# Fitting a two-helix minibinder to CbiX

The binding site considered here, on the cobalamin biosynthesis protein CbiX, poses a mixed chemical problem. Glycine-rich and histidine-bearing loops offer polar groups, while a neighbouring helix runs from acidic residues into a nonpolar stretch. A binder has to make up for the water it displaces from the polar parts while fitting closely against the greasy ones.

The target sequence is MAGRALVLFAHGARDARWREPFDRLRERLAAQQPDVDTRLAFLELMAPDLPGTIADLAANGTQSITIVPVFFGQGGHLRRDLPALVAQCTQAHPALSIRCADAVGEDDAVLDAIAGYCVRQLG

The starting binder, 68 residues long, is SSEKLELVDDIMADLYKFLGRLMKKVYKTALEKGMSKEEARRVMEKAFKIFFKLAKEYEKFLRKEARQ

Backbone model:
């Protein structure tokens, strides 16, 4: 039972195969960081959702949680809704340290890696 | 539903902003690797065509999911 957890957070879809690349990412992260409880949660249409995932982690003795949104960005409704959802989870579990990282698409290192790949393939 | 379609609009807006940032990085990376401005622009344009086609297919998928 890890004291630290990382929750990959993505939107869901009705097609069950939608989660397969996220499952592969979770598996890679869990293998790289075996002391971190690495989970996958969905905004809608797929289980588990974020509040349920956080509640389960709390029940299992987790002390700190980092939420990693696997989105291209957090514009529009997500700019308001994700912080509100995180705040609700924080209020429900005051003993937990919960933080939400920027969406992966906002990260320059992620963009640099993709750009490097493109230049290698097309250059 | 209209709420699910609004979410798709937000996702696609974020994706297109992401693609814009990515294209700038492709151009800059090509220059850093020694390409001329014309070569870097050509690489960037090729990358954009690929990603734009993929983005359109992704949007179609998301809108189909939102309408079910």
């Amino acid at each position: 039972m890890a004291g630290r957890a990382l929750v990959l957070f993505a939107h869901g879809a009705r097609d069950a195969r939608w989660r397969e690349p996220f499952d592969r990412l979770r598996e890679r992260l869990a293998a790289q960081q075996p002391d971190v409880d690495t989970r996958l949660a969905f905004l809608e249409l797929m289980a588990p959702d974020l509040p349920g995932t956080i509640a389960d982690l709390a029940a299992n003795g987790t002390q700190s949680i980092t939420i990693v949104p696997v989105f291209f960005g957090q514009g529009g409704h997500l700019r308001r809704d994700l912080p509100a959802l995180v705040a609700q989870c924080t209020q429900a579990h005051p003993a937990l340290s919960i933080r939400c990282a920027d969406a992966v698409g906002e990260d320059d290192a992620v963009l640099d890696a993709i750009a490097g790949y493109c230049v290698r393939q097309l250059g | 539903s209209s709420e699910k379609l609004e979410l798709v609009d937000d996702i696609m807006a974020d994706l297109y902003k992401f693609l814009g940032r990515l294209m700038k990085k492709v151009y800059k990376t090509a220059l850093e690797k020694g390409m001329s401005k014309e070569e870097a622009r050509r690489v960037m344009e090729k990358a954009f065509k690929i990603f734009f086609k993929l983005a359109k297919e992704y949007e179609k998928f998301l809108r189909k999911e939102a309408r079910q």

All structures and outcomes below come from modelling and remain unverified by experiment. Each trial makes two substitutions in the binder and is compared with the parent, the best design up to that point.

## Beside the target's histidine and phenylalanine loops

With I11L and E65Q, is the binder expected to become less sticky toward the target? No, it is predicted to become stickier. In the binder's first helix, L11 keeps isoleucine's contact with target H11 and also reaches F71. In the second helix, Q65 retains the backbone hydrogen bonding with target R14 and adds contact with L45. Fuller nonpolar contact may explain the gain, though neither substitution is tested alone. Both are carried forward in the new parent.

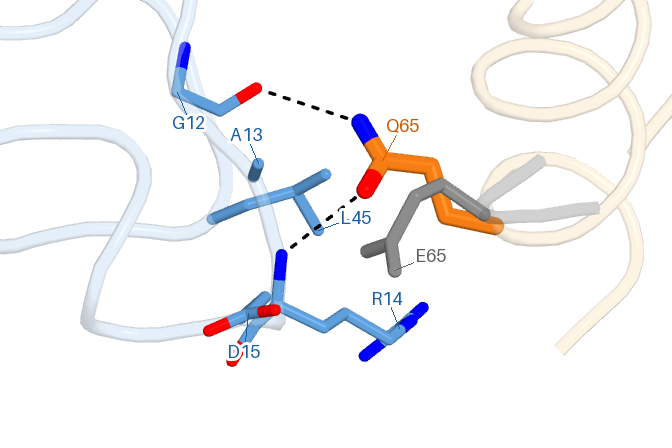
E65Q beside target A13, R14 and L45, with the old side chain gray, the new one orange and target residues blue. The close-ups each come from a single predicted structure, whose polar contacts are dashed; the text counts only contacts that most of the models share.

Are L15Y and F61M likely to strengthen binding? No, they are probably neutral. Y15, in the first helix, lies against target F72 as leucine does. M61, in the second, loses target A13 but stays on W18, so a flexible nonpolar chain seems a passable substitute for the ring. The parent is kept.

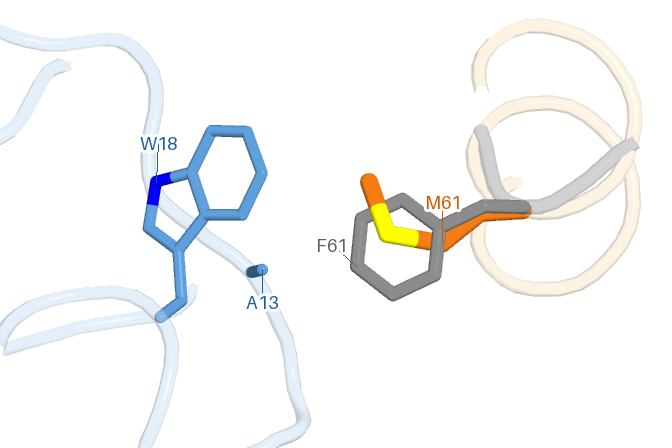
F61M with target A13 and W18.

## The acidic patch and its flanks

Compared with the parent, does the K25Y and F61K version bind better? No, predicted binding declines sharply. Y25, in the first helix, trades lysine's salt bridge to target D112 for a hydrogen bond to D108, although binder K28 picks up D112. K61 gives up A13 and W18 and finds no lasting partner. A charged side chain probably suits that nonpolar spot poorly, but either change could contribute.

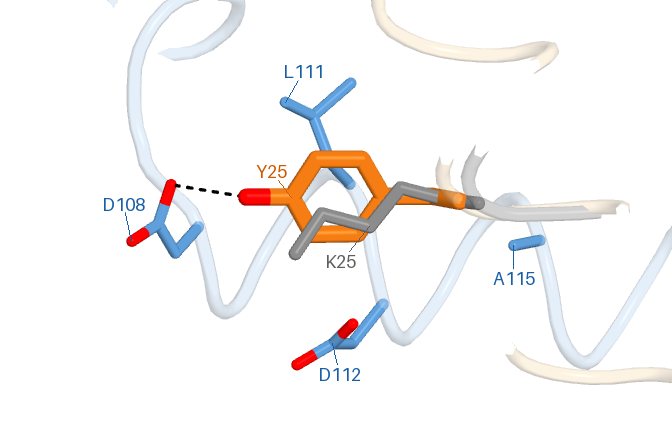
K25Y with target D108, L111 and D112.

What is the predicted binding outcome of E6L and R21N? A reduction. Near the binder's N-terminus, E6 only grazes target H77, and L6 makes no stable contact. Farther along that helix, R21 forms salt bridges with target E106 and D108 and hydrogen bonds to the backbone of G105 and E106. Short, neutral N21 merely brushes L111, so the lost network is the likelier cause.

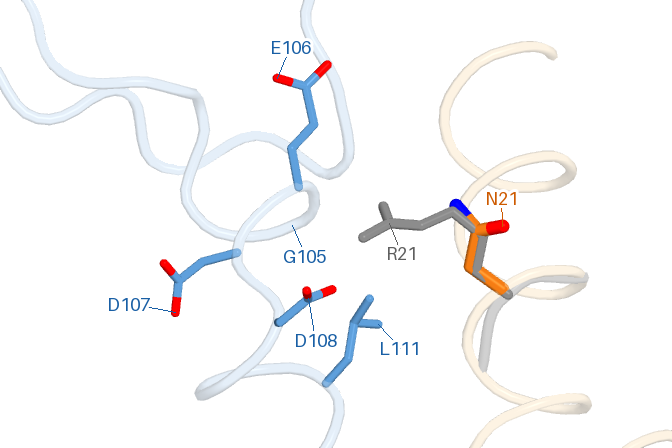
R21N with target G105, E106, D108 and L111.

Do L7A and L15E make this a weaker binder? Yes, much weaker by prediction, and the model cannot place it reliably on the target. In the parent, first-helix residues L7 and L15 cover target L43 and F72. Shrinking one and charging the other plausibly spoils both nonpolar contacts, though there is no trustworthy structure to confirm it.

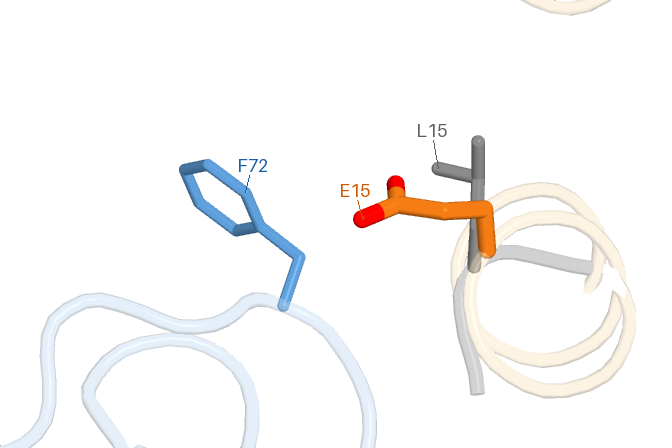
L15E with target F72.

## From the nonpolar helix back to the glycine-rich loop

Imagine a binder that differs from the parent only by V26M and A30F: how would its affinity compare? It is predicted to be lower. Late in the first helix, M26 adds target V119 to valine's A115 and C118, while F30 leans on V119 and L122. Elsewhere, binder D10 loses a hydrogen bond to H77 and R21 loses its hydrogen bond to the E106 backbone. The added bulk may shift the helix at the expense of distant polar contacts.

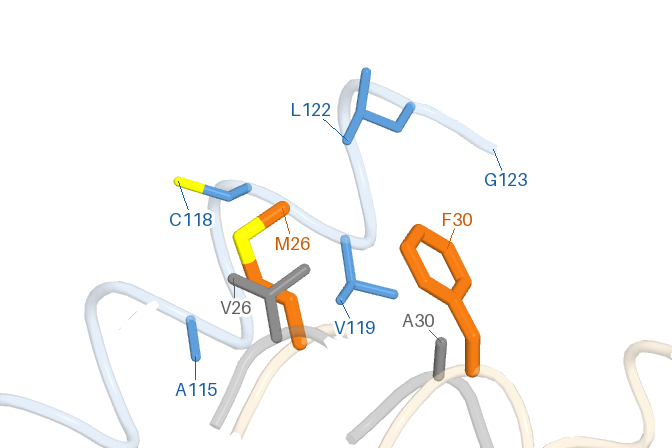
V26M and A30F with target A115, C118, V119 and L122.

With E6F and D14A, should the binder become less sticky? Yes, far less sticky in the model. F6 settles against target H77. A14, in the first helix, stays beside G73 but cannot make aspartate's hydrogen bond to the G75 backbone. Glycine-rich loops leave backbone groups accessible to polar side chains, and losing such a bond may outweigh the new ring contact.

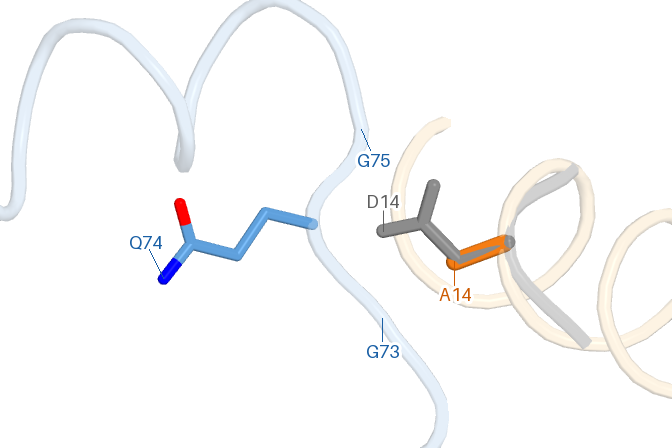
D14A with target G73, Q74 and G75.

Are D14S and R21N likely to strengthen binding? No, they probably weaken it greatly, and no dependable bound arrangement emerges. In the parent, D14 holds the target's G75 backbone and R21 holds the acidic patch. Both replacements are shorter and uncharged, so they may fall short of two polar anchoring points at once.

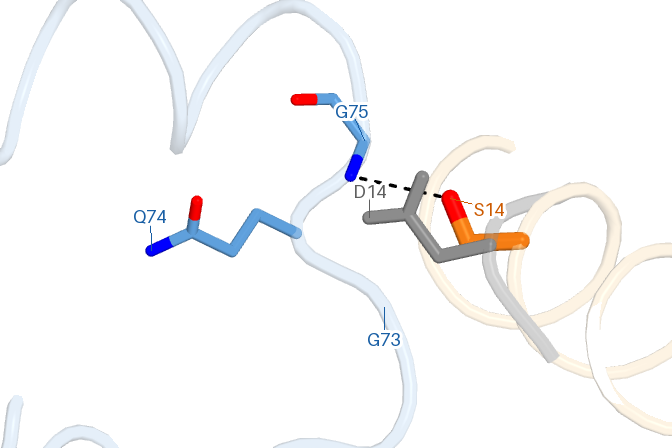
D14S with target G73, Q74 and G75.

## The middle and edges of the interface

Does the L22V and Q65W version improve on the parent's binding? No, predicted binding falls steeply, and the binder's position becomes uncertain. The parent's L22, midway along the first helix, nestles among target L111, I114 and A115, while Q65 lies along the R14 loop. Valine might underfill the first site and tryptophan might crowd the second, but their effects cannot be separated.

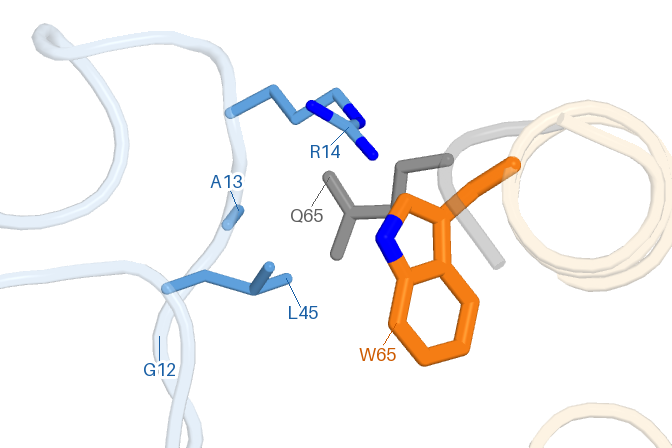
Q65W with target A13, R14 and L45.

What binding outcome is expected from L7M and K46G? A large reduction. M7 exchanges leucine's firm contact with target L43 for glancing ones with H11, L43 and H77. G46, in the second helix, has no side chain to rest on L122, and binder M35 and V43 slip away from G123 and V119. Glycine also tends to destabilize helices, which may loosen this end.

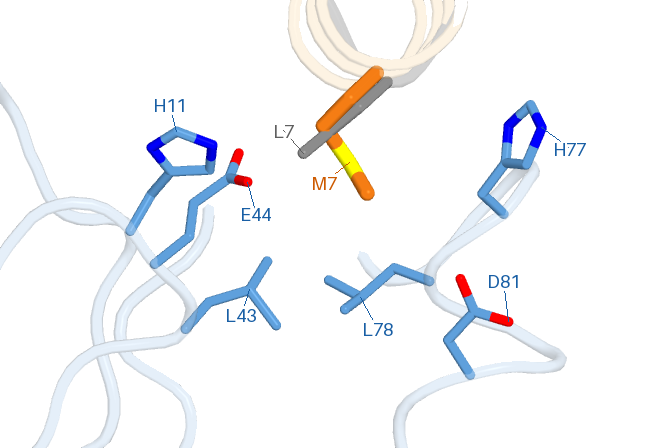
L7M with target H11, L43 and H77.

Do D10E and L11I weaken the binder? Yes, it is predicted to be much weaker. E10, in the first helix, preserves aspartate's contacts with target G76 and H77, including the hydrogen bonding. I11 restores the starting residue and loses F71. That loss is consistent with a preference for leucine, but the contacts do not readily explain so large a drop.

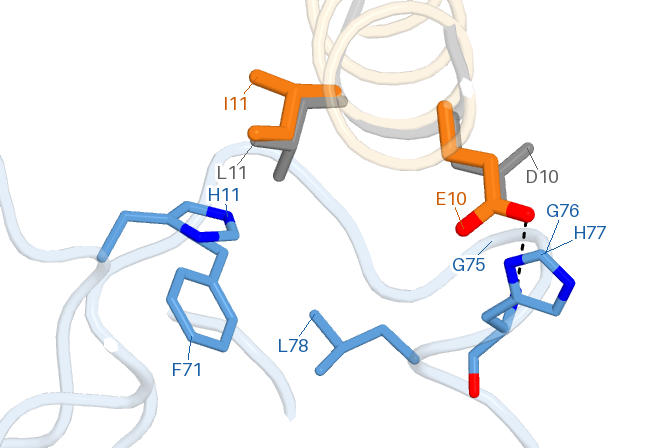
D10E and L11I with target H11, F71, G76 and H77.

## Polar anchors and their neighbours

Suppose only R21N and K25H distinguish a binder from the parent: how would its affinity compare? The model gives it lower affinity. N21 again abandons the salt bridges and backbone bonds, just skimming target L111. H25 touches D108 and L111 but offers D112 a hydrogen bond in place of a salt bridge. The acidic patch seems to favor long, positively charged partners.

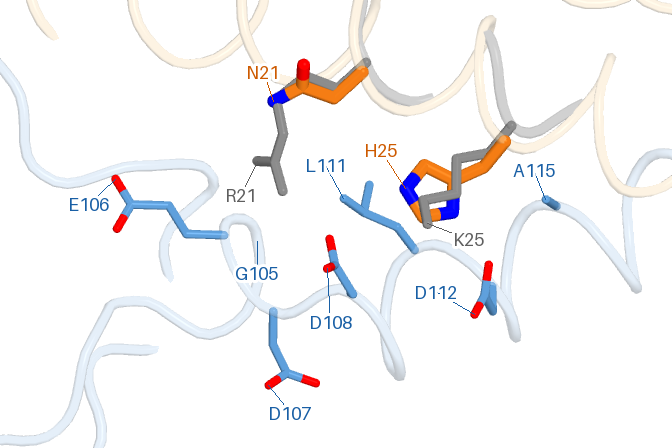
K25H and R21N with target E106, D108, L111 and D112.

Do D14E and F51L leave the binder less sticky? Yes, the predicted loss is large. E14 still bonds to the target's G75 backbone, but its longer chain brings negative charge close to E106, and binder R21 loses its links to D108 and the E106 backbone. In the second helix, L51 scarcely reaches C118, which phenylalanine covers. Charge repulsion and poorer filling may both contribute.

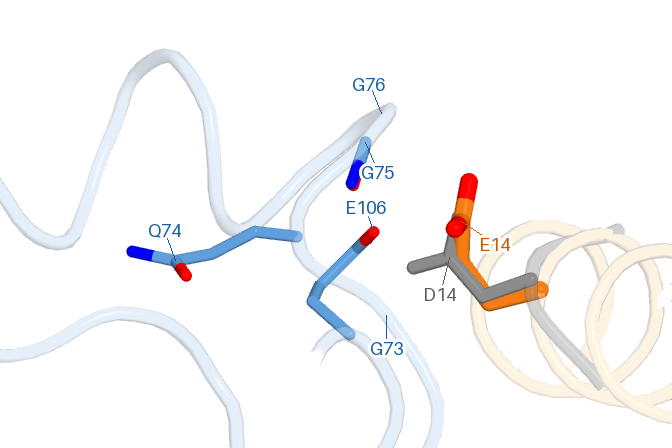
D14E with target G73, G75 and E106.

Are K33P and F61Y likely to tighten binding? No, they probably weaken it severely. P33 loses lysine's contact with target V119 and may distort the end of the first helix, since proline has no backbone NH to donate. Y61 leaves W18 and only brushes A13 and D15, suggesting that the added hydroxyl is awkward here.

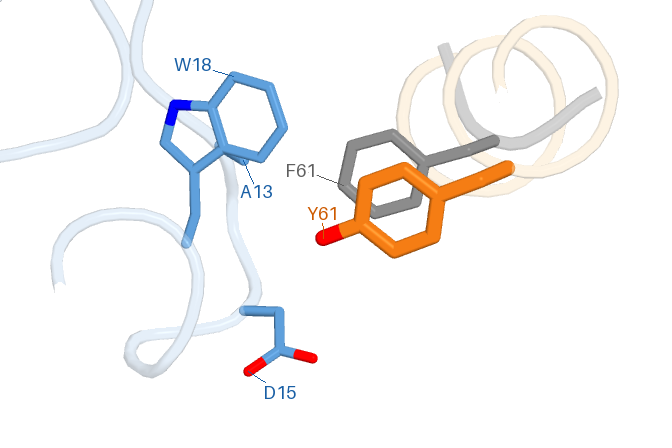
F61Y with target A13, D15 and W18.

## The first helix's ends and the aromatic contacts

Relative to the parent, does the K4P and E6N version show improved binding? Yes, predicted binding improves. P4 gives up a salt bridge that lysine makes with target E44 in this parent, and N6 drops a faint contact with H77. Elsewhere, binder I50 gains L122 while R21 loses its salt bridge to E106. These contacts do not explain the gain, although proline is often accommodated in a helix's first turn. Both substitutions are carried forward in the new parent.

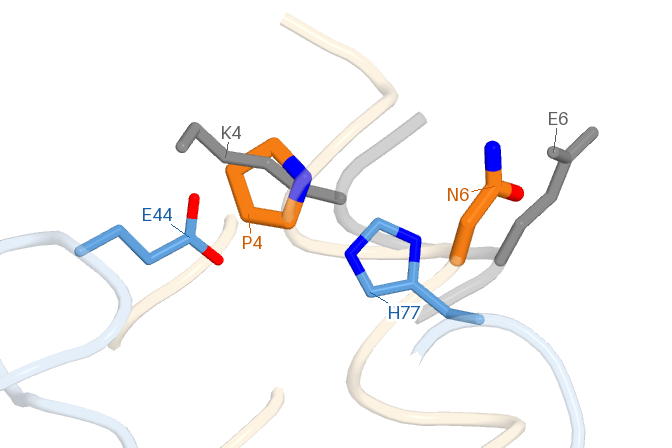
K4P and E6N with target E44 and H77.

What does the model give as the binding outcome of L15F and A30P? A large reduction. F15 keeps leucine's contact with target F72. P30 makes only slight contact with V119, which alanine sits against in this parent, and binder V26, M35 and V43 lose C118, G123 and V119 respectively. Since tyrosine at 15 appears in a neutral pair, proline disrupting the helix is the stronger suspect.

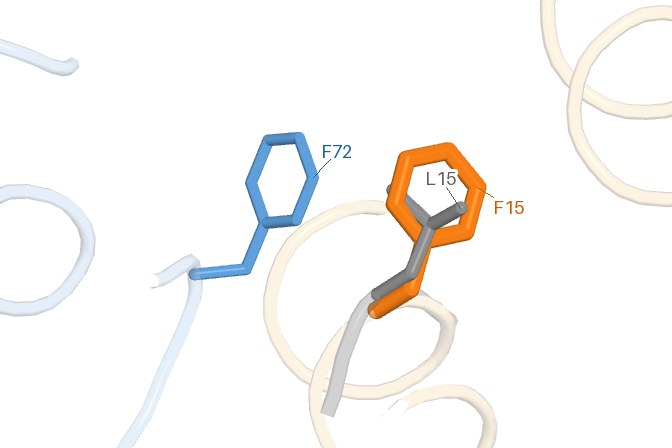
L15F with target F72.

Do A30G and Y58F make for a weaker binder? Yes, a far weaker one is predicted. G30 retains little contact with target V119 and may loosen the helix. F58, in the second helix, stays on W18 but loses tyrosine's hydrogen bond and packing with H11. The hydroxyl may be a valuable partner for that histidine, though its share of the loss is unknown.

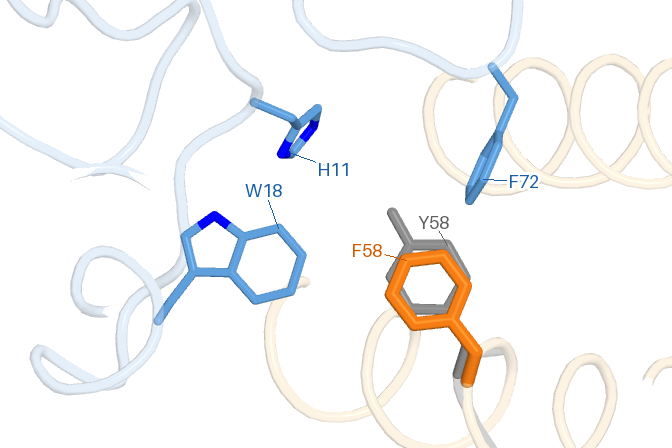
Y58F with target H11, W18 and F72.

Picture the parent with just L7I and F51L: how would its affinity compare? It is expected to be lower. I7 keeps target L43 and H77 and adds H11, but binder Y58 loses its hold on that same histidine. L51 again falls mostly short of C118. Isoleucine may displace a useful interaction, while leucine may underfill the space left by the ring.

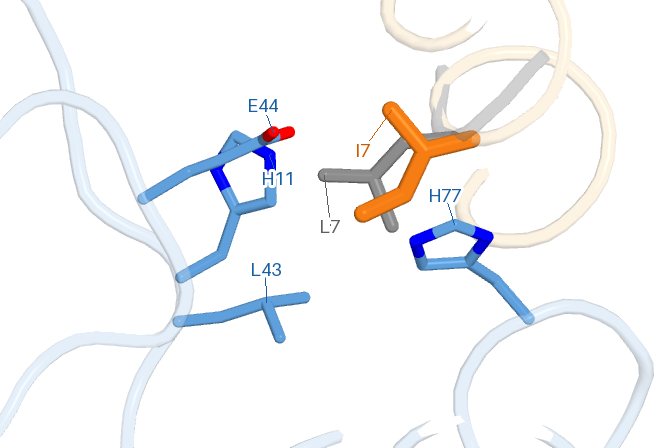
L7I with target H11, L43 and H77.

With F18T and F61I, does the binder lose stickiness? Yes, a great deal in the prediction. T18, in the first helix, still touches target F72, G105 and L111 and adds a hydrogen bond to the F72 backbone, but it offers much less nonpolar surface. I61 holds neither A13 nor W18, and binder Y58 loses its hydrogen bond to H11. The new polar contact apparently cannot make up for the two missing rings.

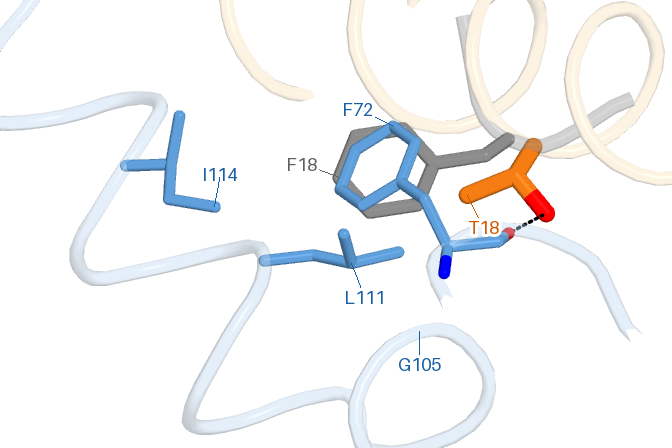
F18T with target F72, G105, L111 and I114.

## What the target asks of a binder

The best design overall carries K4P, E6N, I11L and E65Q. It is predicted to bind far better than the starting binder, with a confidently modelled interface.

Its sequence is SSEPLNLVDDLMADLYKFLGRLMKKVYKTALEKGMSKEEARRVMEKAFKIFFKLAKEYEKFLRKQARQ

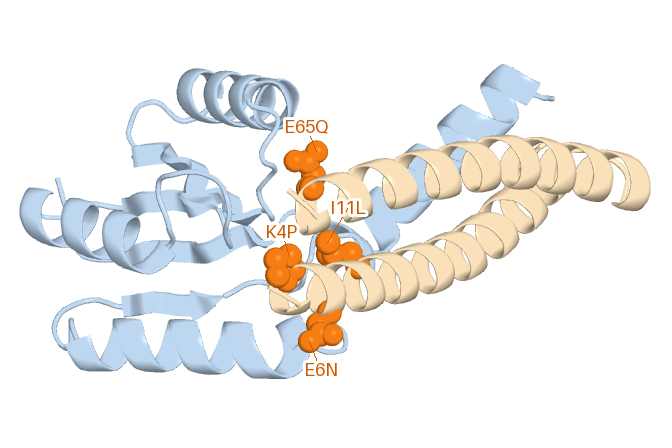
The final complex, with the target pale blue, the binder pale orange and side chains that differ from the start as orange spheres.

Because substitutions come in pairs, preferences at single positions are inferences. The predictions favor a nonpolar strip on the binder: L7 against target L43, L11 against H11 and F71, L15 and F18 around F72, and L22 among L111, I114 and A115. Compact V26 and A30 suit the target's helix, with F51 covering C118 and K46 resting on L122. Against W18, position 61 favors phenylalanine, with methionine apparently tolerated.

The favored polar contacts depend on reach as well as charge. Binder D10 and D14 meet the target backbone at H77 and G75, R21 and K25 pair with D108 and D112, Y58 bonds to H11, and Q65 follows the R14 loop. Positions 4 and 6 appear to need no target contact.

The predictions argue against removing the positive charges facing the acidic patch, lengthening or neutralizing D14, adding charge at 15 or 61, adding bulk at 26 and 30 together, and placing glycine or proline within the helices beyond the first turn.